# Mutating a minibinder against a transglycosylase SLT domain-containing protein

The target is a transglycosylase SLT domain-containing protein, shown here with this sequence: MGLLGNNRVDRIEEAMKHFKITRTQLDALESYIARKYWVGKAVVNRLVETVLLAGRELDVNPVLILAVMSVESRFNPYAESGAGAQGLMQVMTRVHTDKFEALGQEDDAAFHPQHNVKVGAQILADCIRRRGSVTNGLKCYVGATGPNDGGYSTKVLAEQRRMALAAKIALPR

The starting binder has 79 residues: MEKTPENKELFLREAIRVLKEDHGLEASFEGFQLFYAEKKKEFVALFYTGDGKIKLVYMEDGKIKVELASHRRFKEVMN

Modelled complex:
């Protein structure tokens, strides 16, 4: 029977179980982010839950998604680059209008955390799948045309490791 | 104000006070995100308030101001 796990609490718990993240580890991860990035703990919790759900749906490690977000925006939901990258995961909205339209049409949808995370995580998942590894997926995500990504993948993976160490979360080798 | 831990906490306390007393909005030390406008030398915050909305909180003319958050207003306040 597919009725179990349809509510948000059950979906978050299933995602945590899938990624082998305990409540204690999640609390430690959230505390690390709250302290480093000047974000209140309740805001971090809501964001991390959104990331858990997106990561579970797309089969992308949620700590990786958080690390991308930290590098891209430092968790600023209103971040915008000179080139038009927007929001938490710095999505090029002009390039990905179809993905935002699929979520519903709101002005400034890229600045809504839930929408930005869903689209950004989808792009990241697509990049990883196309390139065959996390490292090469990150080069795809930042738009590198060759092997030089300006240190982007190294920077993201380093923050992912720091998050994992702070939370005592095991990462794949 | 200078970008110090003491001034950060002072701004957050005053922001929460203004949200509650002047606007009737529930806010807490857990429901914020804090920024610093480097050119203006002022803190800026987003607060997730009890009405389910996001408030932009910033300094203007020596007083804390509160308004509904938007990308356009955030950019203007930060610059």
């Amino acid at each position: 029977m597919g009725l179990l796990g349809n509510n948000r609490v059950d979906r978050i718990e299933e995602a945590m179980k899938h990624f082998k993240i305990t409540r204690t580890q999640l609390d430690a991860l959230e505390s690390y982010i709250a302290r480093k990035y000047w974000v209140g703990k309740a805001v971090v919790n809501r964001l991390v839950e959104t990331v858990l759900l997106a990561g579970r749906e797309l089969d992308v490690n949620p700590v990786l998604i958080l690390a991308v977000m930290s590098v891209e925006s430092r968790f600023n939901p209103y971040a915008e680059s000179g080139a038009g990258a927007q929001g938490l995961m710095q999505v090029m909205t002009r390039v990905h209008t179809d993905k935002f339209e699929a979520l519903g049409q709101e002005d400034d949808a890229a600045f809504h955390p839930q929408h930005n995370v869903k689209v950004g995580a989808q792009i990241l998942a697509d990049c990883i799948r196309r390139r065959g590894s996390v490292t090469n997926g990150l080069k795809c995500y930042v738009g590198a045309t060759g092997p030089n990504d300006g240190g982007y993948s190294t920077k993201v993976l380093a923050e992912q490791r720091r998050m994992a160490l702070a939370a005592k979360i095991a990462l794949p080798r | 104000m200078e970008k110090t831990p003491e001034n950060k906490e002072l701004f957050l306390r005053e922001a929460i006070r203004v949200l509650k007393e002047d606007h009737g909005l529930e806010a807490s030390f857990e429901g914020f995100q804090l920024f610093y406008a480097e050119k203006k030398k002022e803190f800026v915050a987003l607060f997730y308030t009890g009405d389910g909305k996001i408030k932009l909180v910033y300094m203007e003319d020596g007083k804390i101001k509160v308004e509904l958050a938007s990308h356009r207003r955030f950019k203007e306040v930060m610059n």

The site includes a target loop running from Trp38 to Gly40, the helical residues Lys41 to Val43, a loop region spanning Phe75 to Glu80, and Phe111 on another helix. The binder meets it with its first two strands, its second helix, nearby loops and residues near its N-terminus.

All structures here are computed models, so every effect on binding is a prediction rather than a measurement. Each candidate is built from, and compared with, the best design so far, called the parent.

## L34K/F35W

Predicted binding is far weaker with L34K/F35W. In the parent's first strand, Leu34 lies against target Trp38 and hydrogen-bonds to it through the backbone, while Phe35 rests on target Asn76. The candidate cannot be placed reliably on the target. Putting a charge beside Trp38 is a plausible cause, but this pair cannot separate the two mutations.

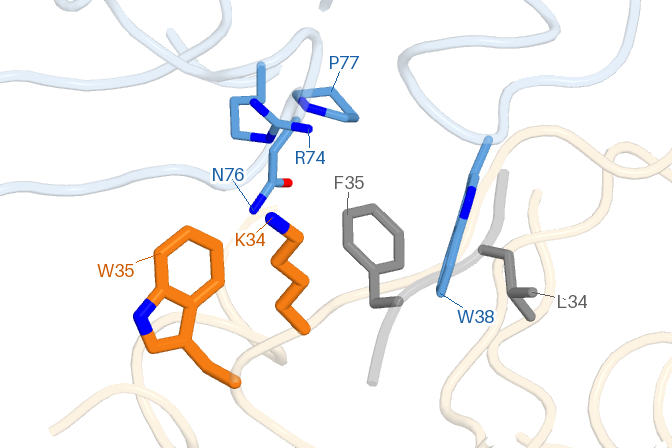
L34K/F35W overlaid on the parent's pose near target Trp38, Arg74, Asn76 and Pro77, with old side chains gray, new ones orange and target residues blue. Each close-up shows one of several predicted models, with close polar atoms joined by dashes; the description keeps to bonds found in a majority of the models.

## A69Q

With A69Q, predicted affinity decreases sharply. The binder's loop residue Ala69 touches target Tyr78, and glutamine keeps that contact while adding a hydrogen bond. However, binder His71 loses its hydrogen bond to target Glu80, suggesting that the longer side chain disturbs its neighbors.

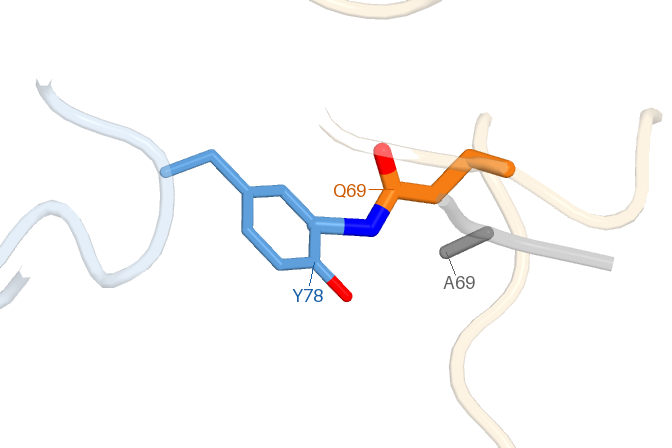
A69Q beside target Tyr78.

## A69L

A69L is predicted to be harmful. Leucine still meets target Tyr78, and binder Phe32 picks up target Trp38, but binder Leu46 loses touch with target Pro77. Since both a polar and a nonpolar replacement fare worse than alanine, space at position 69 is probably limited.

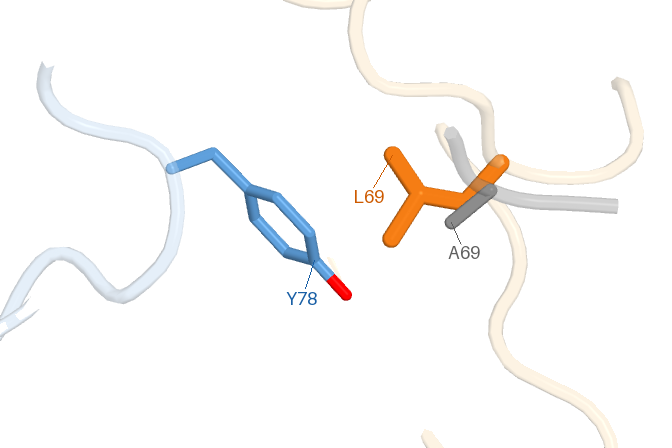
A69L next to target Tyr78.

## L34Q/L46M

The L34Q/L46M candidate is far inferior by the score. It replaces both the leucine on target Trp38 and the second-strand leucine that covers target Pro77 and Tyr78. No dependable binding pose emerges. Glutamine is more polar than leucine and methionine more flexible, so either could be responsible.

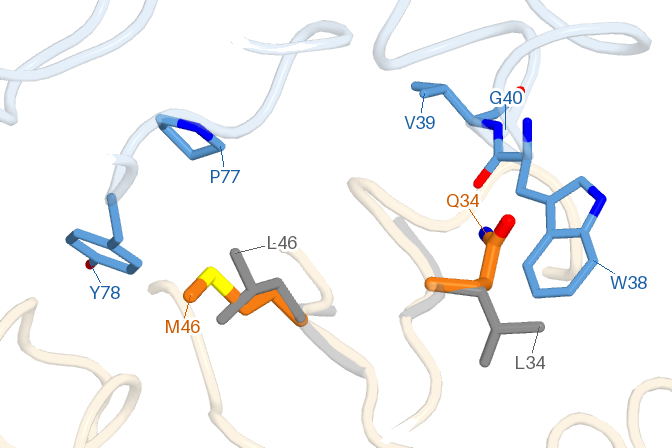
L34Q/L46M superimposed on the parent's pose, with target Trp38, Val39, Gly40, Pro77 and Tyr78.

## F29L

Predicted affinity increases with F29L. This binder loop position only grazes target Gly40, whether it holds phenylalanine or leucine, so the contacts do not explain the gain. The candidate becomes the new parent.

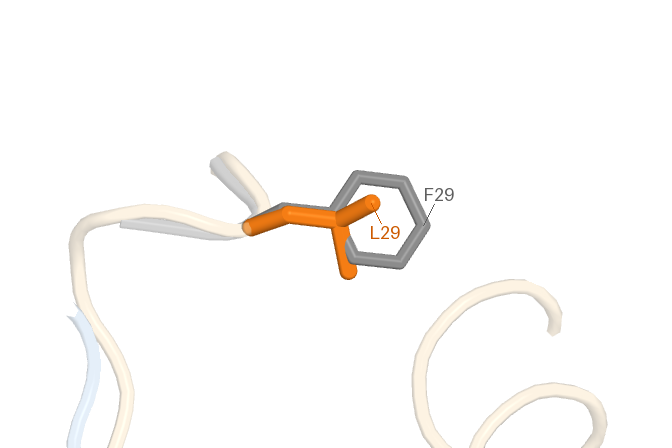
F29L, with no target residue near enough to be drawn.

## F35Y

F35Y weakens predicted binding. Tyrosine sits on target Asn76 just as the binder's phenylalanine does, and the contacts offer no clear explanation. Its added hydroxyl gains no hydrogen bond to the target, and may be awkward to accommodate.

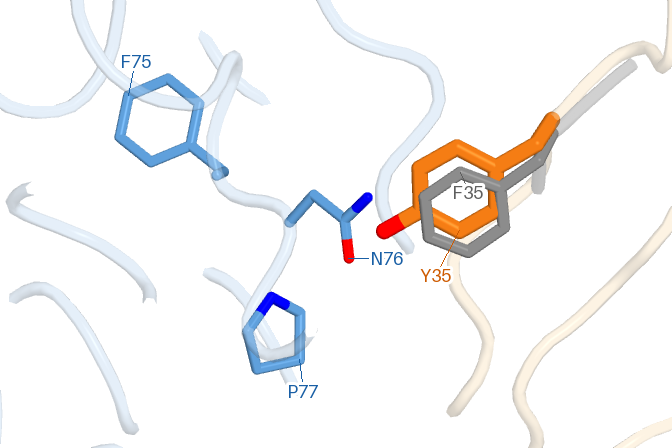
F35Y alongside target Phe75, Asn76 and Pro77.

## E30D/L34R

For E30D/L34R, predicted binding is much weaker. The backbone of binder loop residue Glu30 hydrogen-bonds to target Lys41, Ala42 and Val43, but Asp30 holds only Ala42. Arg34 hardly reaches target Trp38, giving up leucine's packing and backbone bond, and binder Phe43 loses Trp38 too. Both anchors loosen, though neither mutation is tested alone here.

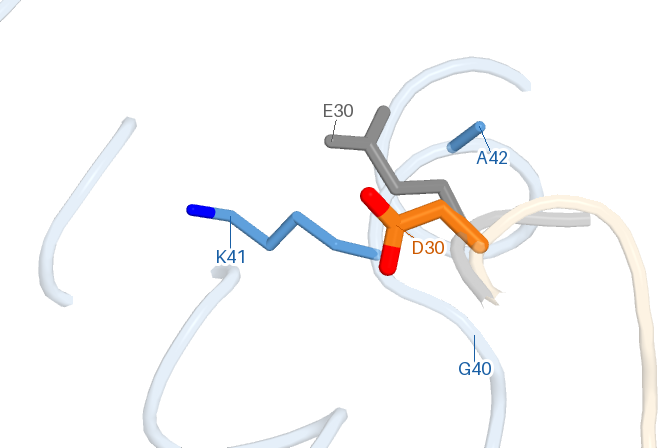
The E30D mutation near target Gly40, Lys41 and Ala42.

## G31F

G31F is predicted to be harmless, with no clear benefit. The binder's loop glycine only brushes target Val43, whereas phenylalanine lies against target Trp38, Val39 and Gly40.

The neighbors rearrange as well. Binder Glu30 gains packing with target Ala42 and a salt bridge to Arg46, but loses its backbone bonds to Ala42 and Val43. Binder Phe32 trades packing on target Gly40 for Val43. The gains and losses seem to cancel, and the parent keeps its glycine.

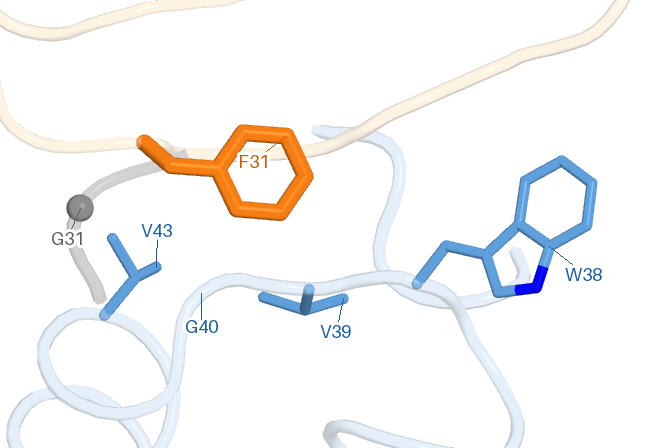
G31F among target Trp38, Val39, Gly40 and Val43.

## K8L/F74L

Predicted affinity decreases with K8L/F74L. In the binder's first helix, Leu8 touches target Trp38 as lysine did. In its second helix, Leu74 keeps target Tyr78 but loses phenylalanine's contact with Asn76. Binder His71 and Lys75 also lose their hydrogen bond and salt bridge to target Glu80. That may account for the decline, although it cannot be assigned to either mutation.

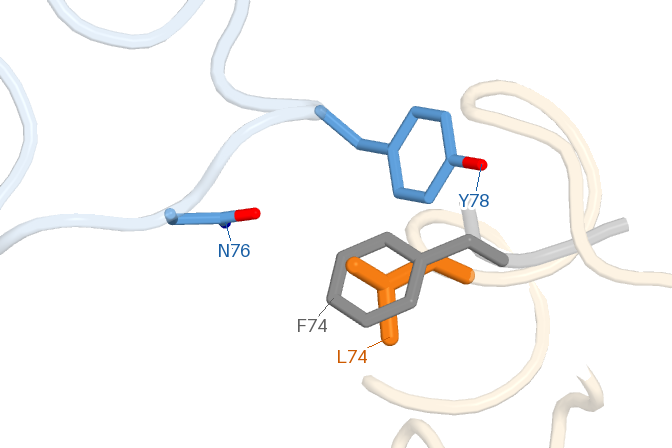
The F74L mutation beside target Asn76 and Tyr78.

## F35W

On its own, F35W leaves predicted binding essentially unchanged. Tryptophan takes over the binder phenylalanine's contact with target Asn76, so a larger ring evidently fits, but it is not carried forward. This points to L34K as the likelier problem in the earlier L34K/F35W pair.

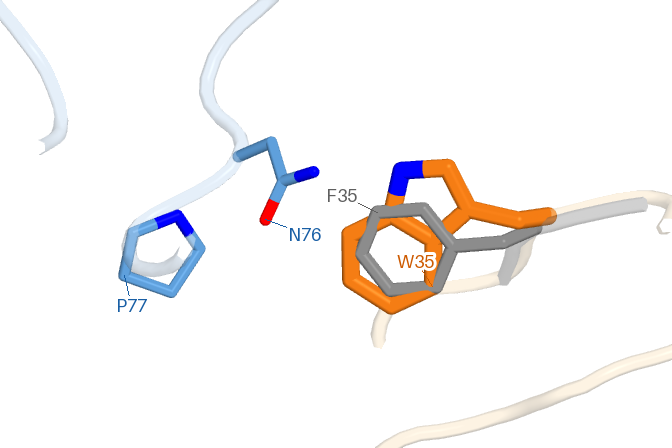
F35W against target Asn76 and Pro77.

## F74V

F74V is about level with the parent by the score, and Phe74 stays. The binder's valine keeps contact with target Tyr78 and gives up Asn76, while the bonds to target Glu80 survive. Losing the Asn76 contact is therefore unlikely, by itself, to explain the K8L/F74L result.

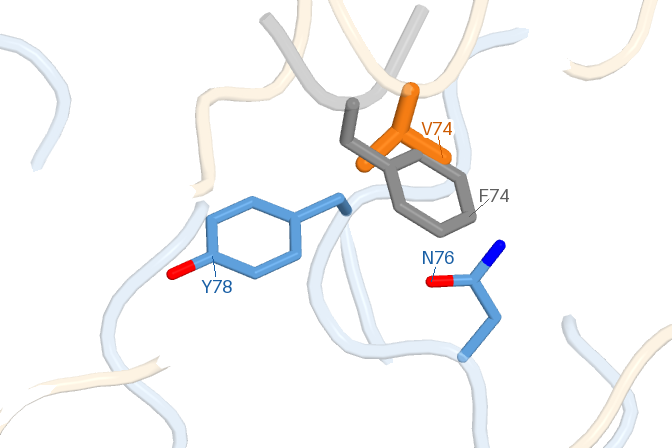
F74V near target Asn76 and Tyr78.

## I54A/K55R

The I54A/K55R pair is predicted to be helpful. Both positions lie in the binder's third strand and make no persistent contact with the target, before or after. An effect on the binder's own fold is possible, but the contacts reveal neither a mechanism nor which mutation matters. Both join F29L in the parent.

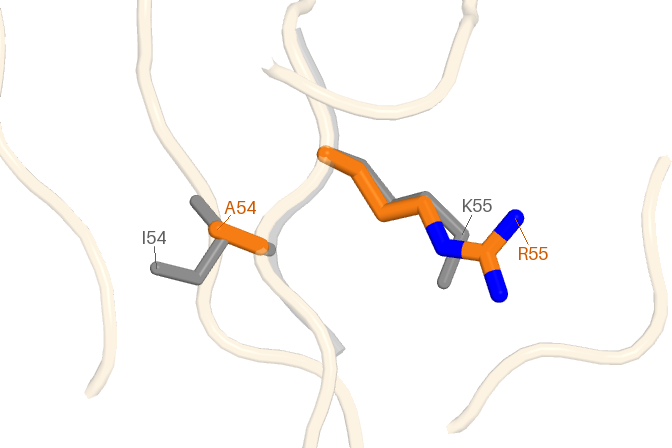
I54A/K55R, with no target residue close enough to appear.

## E30D/F74Y

Predicted binding is weaker for E30D/F74Y. This time binder Asp30 retains the backbone bonds to target Lys41, Ala42 and Val43, so aspartate need not break them. Binder Tyr74 stays on target Tyr78 and replaces packing on Asn76 with a hydrogen bond, while binder Leu46 loses target Pro77. The new bond may come at the expense of close nonpolar fit, though either mutation could contribute.

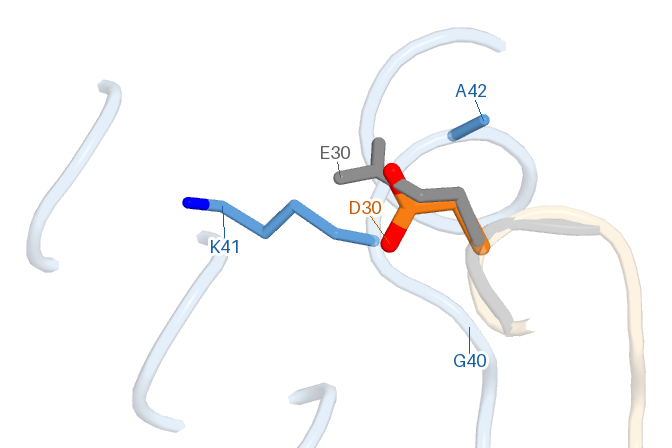
E30D in this candidate, shown with target Gly40, Lys41 and Ala42.

## S70A

S70A makes little difference to predicted affinity. Serine and alanine both merely skim target Tyr78 from this binder loop, so the hydroxyl appears to matter little. The parent retains Ser70.

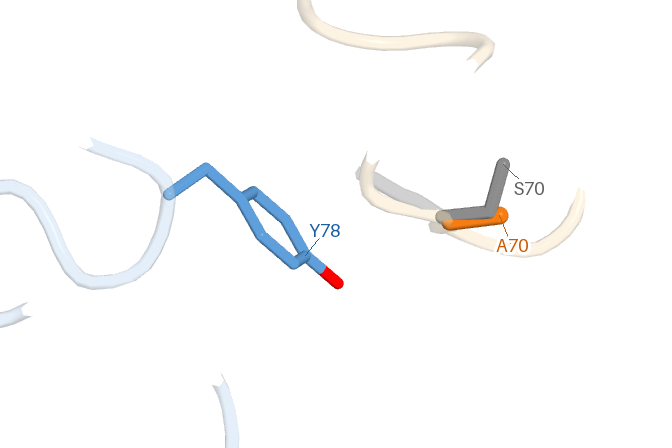
S70A near target Tyr78.

## L34W

L34W is predicted to be very harmful. Tryptophan still touches target Trp38, but the backbone hydrogen bond disappears, as does binder Phe43's contact with Trp38. The bulky ring probably pushes the partners out of alignment. With only one mutation involved, this result suggests that position 34 needs a suitable shape as well as nonpolar character.

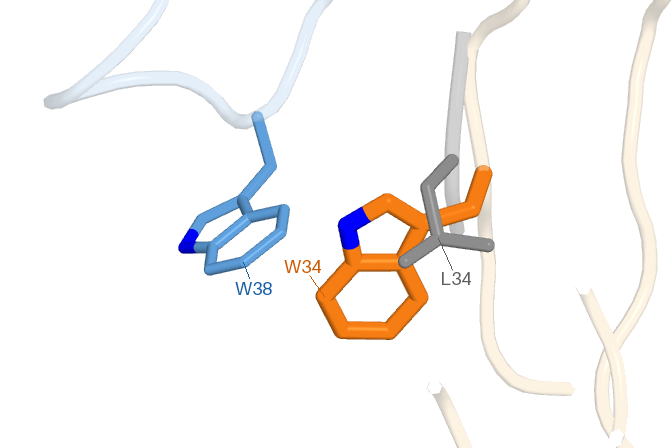
L34W against target Trp38.

## Q33N

With Q33N, predicted binding is stronger. In the binder's first strand, asparagine keeps glutamine's hydrogen bond to the backbone of target Phe75 but no longer touches Val39. Elsewhere, binder His71 gains packing against target Glu80. A shorter, less flexible amide may make the same bond more economically and let the binder settle better. Q33N is carried forward.

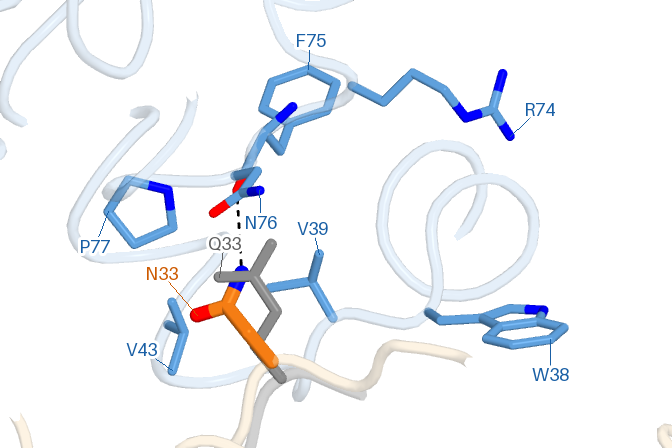
Q33N surrounded by target Trp38, Val39, Val43 and Arg74 through Pro77.

## E30R

Predicted affinity holds roughly steady with E30R, and Glu30 is retained. Binder Arg30 preserves the backbone bonds to target Lys41, Ala42 and Val43. It replaces glutamate's side-chain hydrogen bond to the Ala42 backbone with packing, and binder Phe32 gains contact with target Trp38. Tolerating a charge reversal suggests that position 30 works mainly through its backbone.

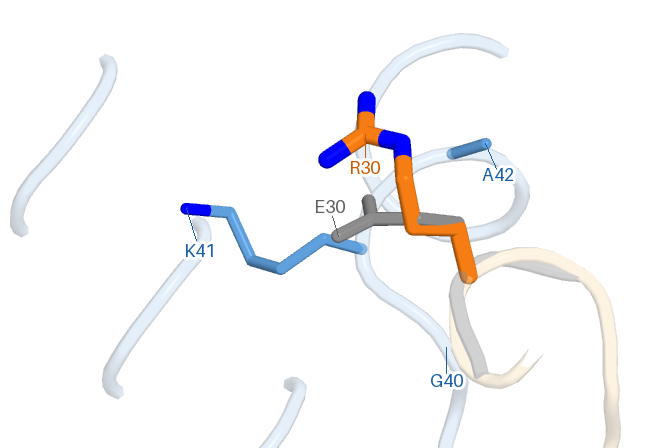
E30R beside target Gly40, Lys41 and Ala42.

## L46F/F74Y

L46F/F74Y is inferior to the parent by the score. Binder Phe46 keeps target Tyr78 but loses Pro77, and binder Tyr74 again hydrogen-bonds to target Asn76 while resting on Tyr78. Both Tyr74 candidates lose the Pro77 contact and fare worse, which casts suspicion on tyrosine, although it is never tested alone.

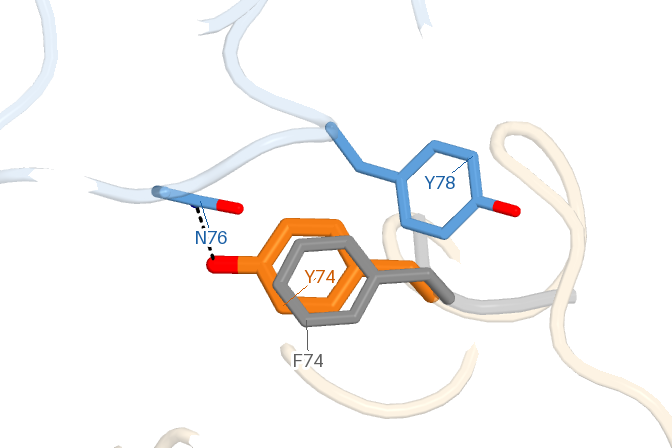
The F74Y mutation with target Asn76 and Tyr78.

## The final design

The best design carries F29L/Q33N/I54A/K55R. Its predicted binding is far stronger than that of the starting binder, and its interface is modeled with confidence.

Its sequence is: MEKTPENKELFLREAIRVLKEDHGLEASLEGFNLFYAEKKKEFVALFYTGDGKARLVYMEDGKIKVELASHRRFKEVMN

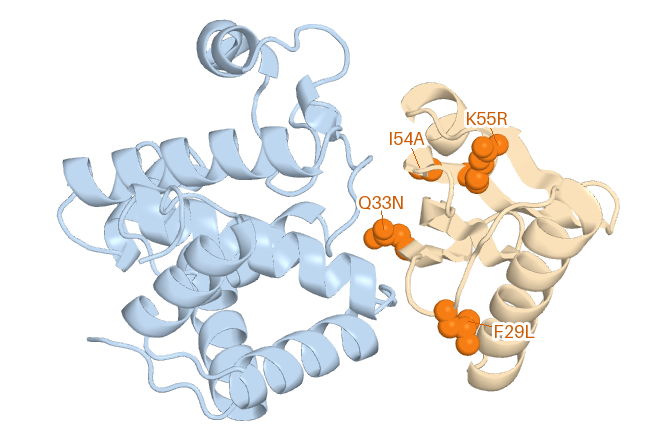
The final complex, with the target pale blue, the binder pale orange and side chains that differ from the start as orange spheres.

## What this target wants from a binder

Around target Trp38, the predictions favor leucine at binder position 34, supported by Phe43, Lys3 and Lys8. Avoid tryptophan at 34, and be wary of lysine, glutamine and arginine, each of which appears in a much poorer double mutant. Preserve the backbone bonds from binder positions 30, 32 and 34 to target Trp38 and Gly40 through Val43. Position 30 accepts glutamate or arginine, while Phe32 and Tyr48 supply aromatic cover for target Val39, Gly40 and Val43.

Along target Phe75 to Tyr78, the models prefer a short amide at binder position 33 and phenylalanine or tryptophan, rather than tyrosine, at 35. They favor keeping Leu46 over target Pro77 and Tyr78, and a small alanine at 69. Position 74 accepts phenylalanine or valine, while the pairs containing leucine or tyrosine there do worse. Binder His71, which also touches target Tyr78 and Phe111, and Lys75 provide polar partners for target Glu80 and look worth keeping.

Finally, the predictions favor Leu29 and the Ala54/Arg55 pair, despite their having little or no contact with the target. Extra bulk or a new hydrogen bond tends not to help here when it displaces existing contacts.